Engineer: The site on this DUF1653 domain-containing protein offers exposed strand backbone and hydrophobic side chains, bordered by charges. How does a minibinder satisfy all three?

The target is: MDDARIKAQKDAQGWASVMAGNVYRHFKGGLYVVQGVAVHSETAELLVIYTSKDDPRKMWARPLEMFVSSVDKKKYPRAKQKKRFEKVKAVRNE

The starting binder is: GKKYVANVYLYPKNGELYILVVLLIIDEDDEDVIGSVPIAEPIKVEESDEKIVKELGKKAKEFMESEEAKKMKIEEIVEKIKEIVEEYKKKFQ

Predicted structure:
């Protein structure tokens, strides 16, 4: 019934507790701040909500699986970053 | 090519529950999300609104799959989905 949705909401809260407020670097460049994690109303898939560090009015969204995924090294063989988004150490957006 | 998908998400924030309506822009070649357009401000909902939230999601999906939507520019799609959202927003009272 609603068990999958309830589990997804708890999972979203868990991911948000680790990610929200932190600055991440995209492998193509650019800094972003995670605002939270939302749950697709039909599929229960998770969506990361984030904004540009330079301009919090620029909001972005990406499926969690893509946000935490590795860079496709066949497509981007010179990428130095292993993950598509990597947390910037010791920096937290106030 | 580009593909557009209109999704409705549940967004728990500060002990409350909201919905977000987001148009995702997807690169058809690698299925990467290359853009996102928030359609409206988050709308506060209650657990009892589940049926209405599902109806909104279904309505938005039906529009995006319609022949009408296939002929529209993204700006027109955004405006039409905004109209759908405003119609359903009245039901969350």
């Amino acid at each position: 019934m609603d068990d999958a949705r309830i589990k997804a909401q708890k999972d979203a809260q868990g991911w948000a507790s680790v990610m929200a407020g932190n600055v991440y670097r995209h492998f193509k460049g650019g800094l972003y701040v995670v605002q939270g994690v939302a749950v697709h109303s039909e599929t229960a898939e998770l969506l990361v909500i984030y904004t540009s560090k330079d301009d919090p009015r620029k909001m972005w969204a990406r499926p969690l699986e893509m946000f935490v995924s590795s860079v496709d090294k066949k497509k981007y063989p010179r990428a130095k970053q292993k993950k598509r988004f990597e947390k910037v150490k010791a920096v937290r957006n106030e | 090519g580009k593909k557009y998908v209109a999704n409705v998400y549940l967004y728990p924030k500060n002990g409350e529950l909201y919905i977000l309506v987001v148009l995702l822009i997807i690169d058809e070649d690698d299925e990467d999300v290359i853009g996102s357009v928030p359609i409206a401000e988050p709308i506060k909902v209650e657990e009892s609104d589940e049926k209405i939230v599902k109806e909104l999601g279904k309505k938005a999906k039906e529009f995006m799959e319609s022949e009408e939507a296939k002929k529209m520019k993204i700006e027109e799609i955004v405006e039409k989905i905004k109209e759908i959202v405003e119609e359903y927003k009245k039901k969350f009272q």

Analyst: Every structure and binding effect here is predicted by computation, not measured. The binder's first strand pairs with target V39 and S41, its third strand meets target A61, and salt bridges reach target R5, K75 and R84.

Engineer: What about A40S+A60I, at loop and helix positions of the binder with no steady target contact?

Analyst: The pair is predicted to be beneficial and becomes the running best. Neither new residue holds a target contact, and binder Y9 loses target A38, so the contacts leave the gain unexplained.

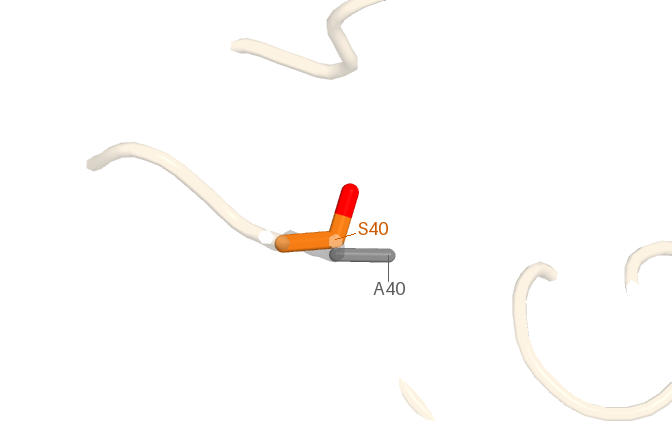
A40S, with no target residue near enough to draw; close-ups show old side chains gray, new ones orange and target residues blue. Throughout, dashed lines are the polar contacts of just the one model drawn; the discussion ignores those that don't recur across predictions.

Engineer: Binder S36, in the third strand, packs against target A61 and hydrogen-bonds to its backbone. What does S36A do?

Analyst: It makes a poorer predicted binder. Alanine still meets target A61, bonding backbone to backbone, but binder D32 and V33 lose target M66. The serine hydroxyl may help position this edge.

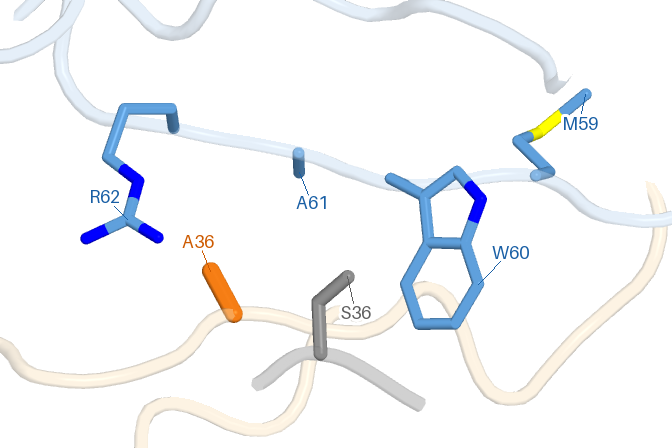
S36A beside target M59, W60, A61 and R62.

Engineer: And Y11D+E31D? Binder Y11, in the first strand, covers target G36, V37, A38 and I49 and hydrogen-bonds to target Q35's backbone. Loop residue E31 has no steady partner.

Analyst: The predicted effect is strongly negative, with no reliable docking arrangement. Burying a carboxylate on that nonpolar patch is probably costly, though E31D could contribute.

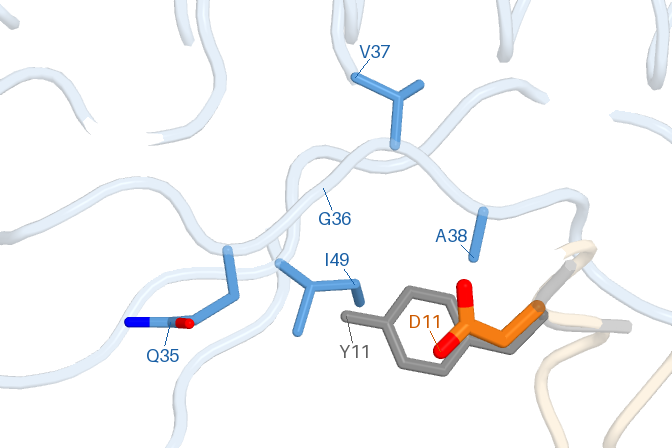
Y11D beside target Q35 to A38 and I49.

Engineer: Y11K+P38A replaces the same tyrosine, plus a third-strand proline resting on target M59.

Analyst: That is predicted to be strongly deleterious. The alanine retains target M59, while lysine only grazes target Q35, V37 and A38. Lost aromatic coverage seems the likelier cause.

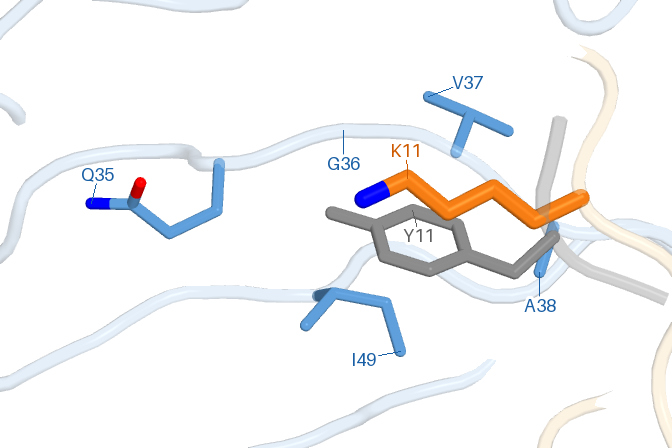
Y11K beside target Q35 to A38 and I49.

Engineer: Binder L24, in the second strand, just brushes target A61. How does L24F fare?

Analyst: The predicted effect is negative. Phenylalanine reaches target L47 and P63, but binder V33 loses target P63 and binder D32 loses target M66. The ring may crowd that loop aside.

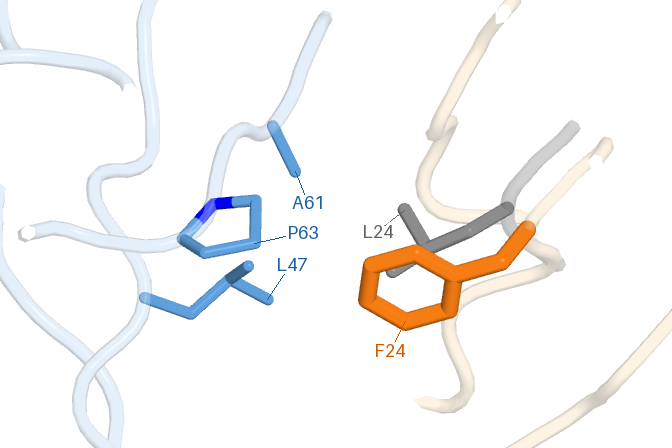
L24F beside target L47, A61 and P63.

Engineer: What of Y11M+I74E? That changes the tyrosine over target G36 to A38, and a helix residue without steady target contact.

Analyst: It is a much poorer predicted binder. Methionine keeps target G36, A38 and I49, but loses V37 and the bond to Q35. The glutamate finds no target partner and might disturb the binder's fold, so the cause is uncertain.

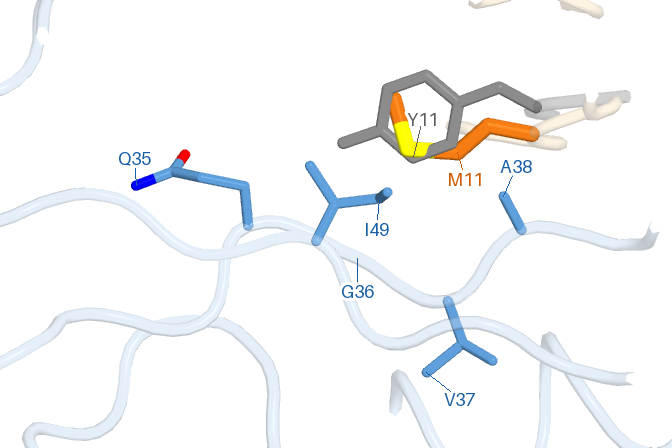
Y11M beside target Q35 to A38 and I49.

Engineer: L24F+S36Y puts rings at two binder positions that touch target A61, one faintly and one with a hydrogen bond.

Analyst: The prediction is strongly negative. Phenylalanine meets target L47 and tyrosine meets target W60, but neither holds target A61, and the binder's loop loses contacts with target P63 and M66. Together, the rings may be too bulky.

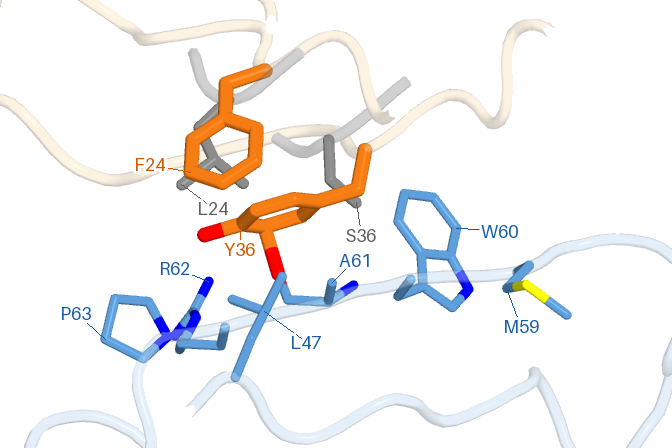
S36Y and L24F beside target L47 and M59 to P63.

Engineer: And V33A+E50T? Binder V33 lies against target P63 and M66, with a backbone bond to target R62. Binder E50, in the first helix, forms a salt bridge with target R5.

Analyst: This mutant is predicted to be deleterious. Alanine has no lasting contact and threonine hardly reaches target R5. Binder D32 gains target K75 and Y76, apparently too little compensation. Either swap could be responsible.

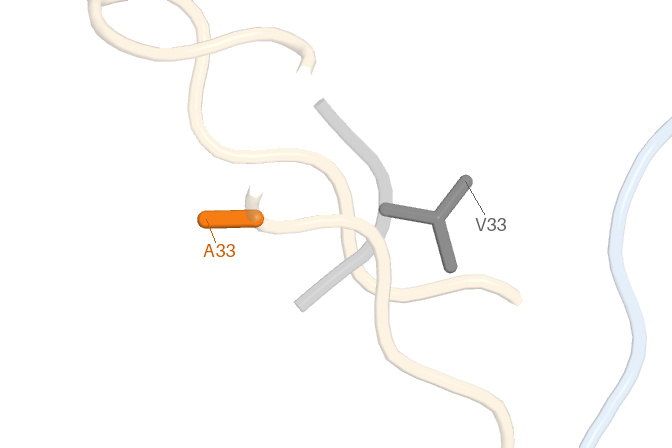
V33A, with the old binder laid onto the new pose and no target residue near enough to draw.

Engineer: In the first strand, binder N7 packs and hydrogen-bonds with target H40, while binder L10 pairs with target V39's backbone and touches target S41. What about N7L+L10T?

Analyst: The predicted effect is strongly negative, and no convincing complex emerges. Leucine cannot make asparagine's side-chain hydrogen bond, and threonine offers less nonpolar surface. Either change might unsettle the pairing.

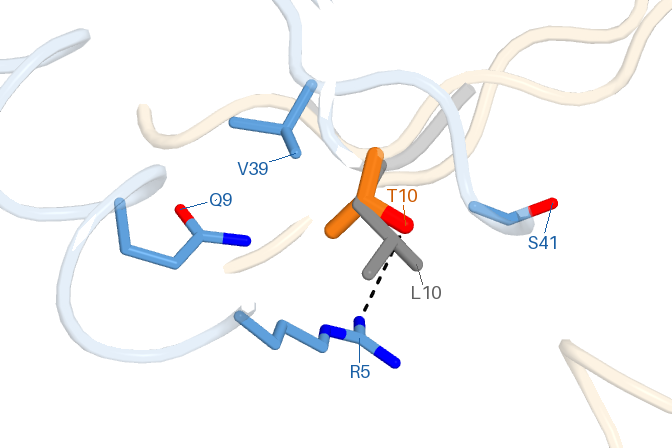
L10T beside target R5, Q9, V39 and S41.

Engineer: L24E puts a charge where the binder's leucine brushes target A61.

Analyst: It is predicted to be severely deleterious, leaving the binding mode uncertain. Glutamate would probably sit unpaired near nonpolar target L47 and P63. Even a lightly touching position can have strict chemical requirements.

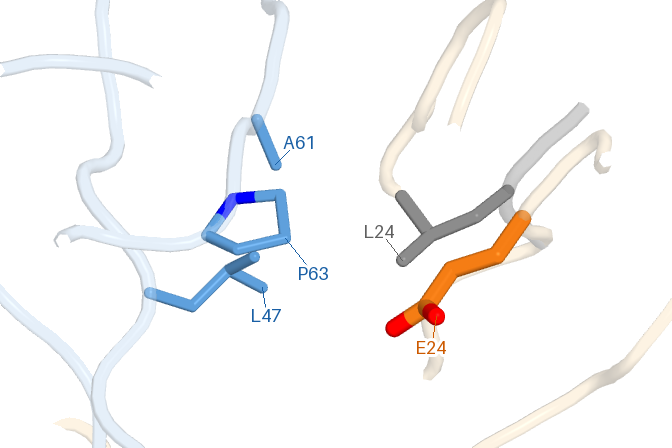
L24E beside target L47, A61 and P63.

Engineer: What does Y11I do alone, where tyrosine spans target Q35 to A38 and I49?

Analyst: It gives a poorer predicted binder. Isoleucine keeps only target A38, and binder L20 loses target I49. This isolates the position and suggests that hydrophobicity cannot replace tyrosine's breadth and reach.

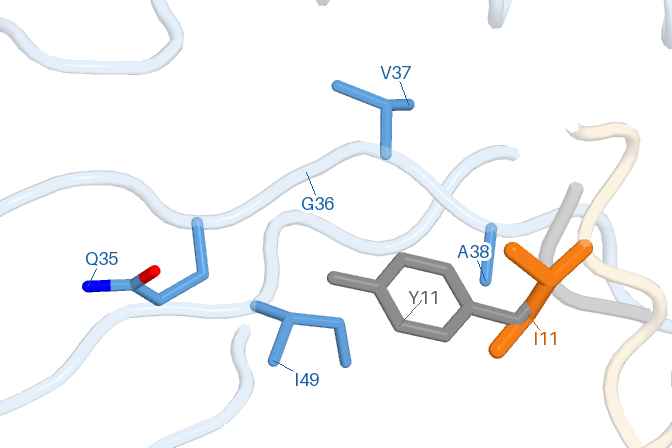
Y11I beside target Q35 to A38 and I49.

Engineer: Binder V22, in the second strand, skims target L47 and A61. How about V22I?

Analyst: The predicted effect is positive, and this mutant becomes the running best. Isoleucine settles against target A61, although binder L10 loses target S41. The extra carbon plausibly fills a gap while keeping the branching that suits a strand.

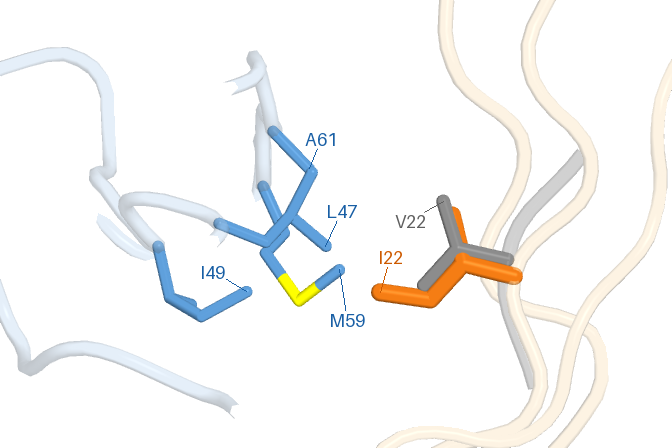
V22I beside target L47, I49, M59 and A61.

Engineer: Y11V+S36W shrinks the tyrosine covering target G36 to A38 and enlarges the serine bonded to target A61.

Analyst: The pair is predicted to be deleterious. Tryptophan spreads over target L47, A61, R62, P63 and M66, but valine holds only target A38. The binder shifts, losing I22's contact with target A61 and D30's salt bridge to target K75. The new packing apparently cannot offset those losses.

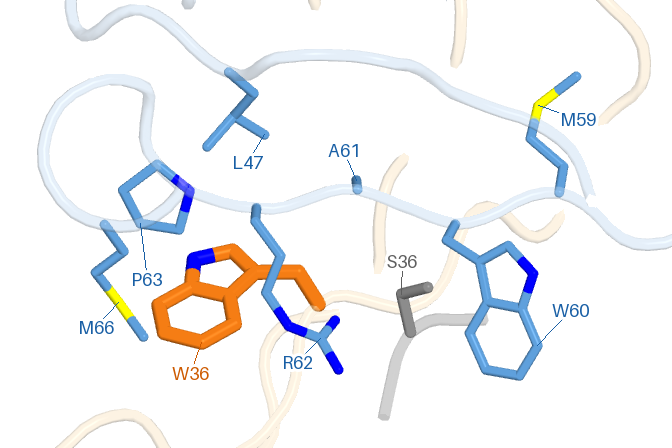
S36W beside target L47, M59 to P63 and M66.

Engineer: And Y11L+I22Y, replacing that same tyrosine and the isoleucine against target A61?

Analyst: This is a poorer predicted binder. Leucine covers target G36 to A38 without bonding to Q35, and the new tyrosine touches target I49 and A61. Binder K13, S36 and P38 all lose contacts, so the relocated bulk may hold the surfaces apart.

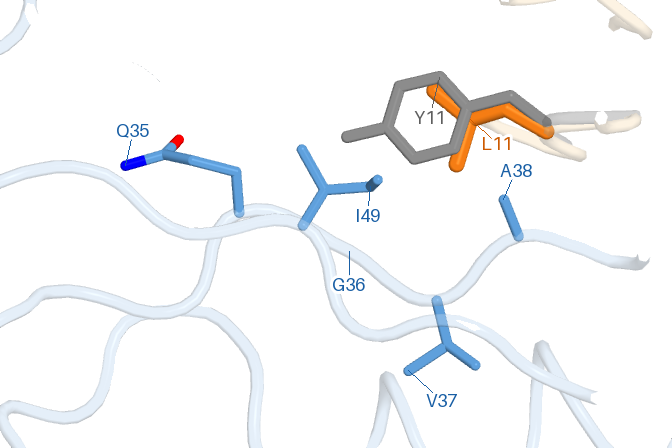
Y11L beside target Q35 to A38 and I49.

Engineer: What about L10Y+D32A? Binder L10 now touches target R5 and pairs with target V39, while loop residue D32 forms salt bridges with target R62 and R84.

Analyst: It is predicted to be beneficial and takes over as the running best. Tyrosine keeps both contacts and adds target S41, while alanine only grazes target M66. Binder E47 gains a salt bridge to target R5, and binder Y9 regains target A38. Fuller packing may outweigh the lost bridges, but neither swap is isolated.

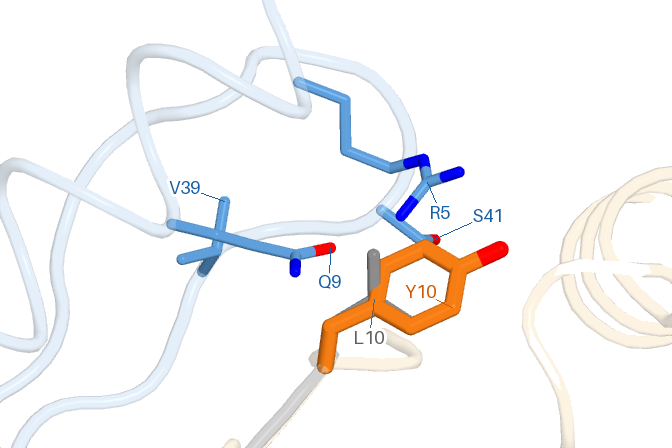
L10Y beside target R5, Q9, V39 and S41.

Engineer: Y11N+E47Y changes the tyrosine on target G36 to A38 and I49, plus the loop glutamate now paired with target R5.

Analyst: The predicted effect is strongly negative, with no dependable placement of the binder. Asparagine is probably too small and polar for the patch, and tyrosine lacks the charge for a salt bridge.

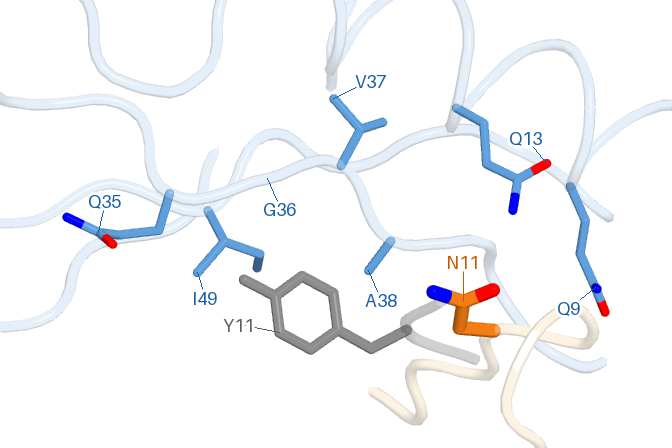
Y11N laid onto the earlier design's pose, beside target Q9, Q13, Q35 to A38 and I49.

Engineer: Which design comes out best overall?

Analyst: The one carrying A40S+A60I+V22I+L10Y+D32A, a much better predicted binder than the start, with a confidently modelled interface.

Its sequence is: GKKYVANVYYYPKNGELYILVILLIIDEDDEAVIGSVPISEPIKVEESDEKIVKELGKKIKEFMESEEAKKMKIEEIVEKIKEIVEEYKKKFQ

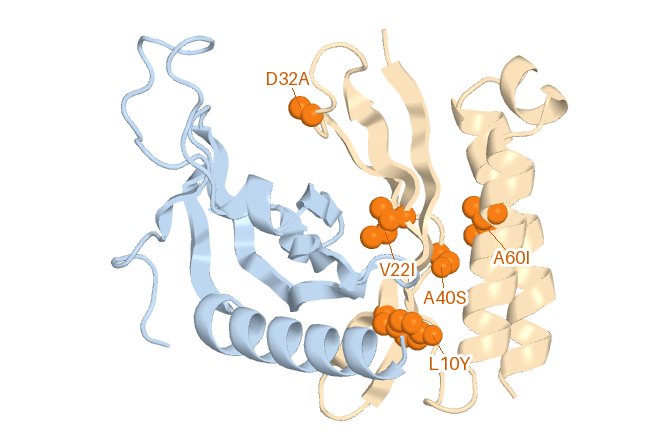
The final complex, target pale blue and binder pale orange, with side chains that differ from the start as orange spheres.

Engineer: So what does this target want?

Analyst: The predictions favor a binder strand paired with target V39 and S41, with N7 bonding to target H40 and tyrosines at binder positions 9, 10 and 11. Y11 has the most support: every mutant replacing it fares worse, though only Y11I does so alone.

Around target A61, they favor moderate hydrophobes, binder I22 and L24, beside the small, polar S36. Binder V33 covers target P63 and M66. At the rim, binder D30 meets target K75, and binder E47 and E50 meet target R5.

They disfavor charge at binder positions 11 and 24, and rings at 24 or 36 that gain local contacts while their neighbours lose others.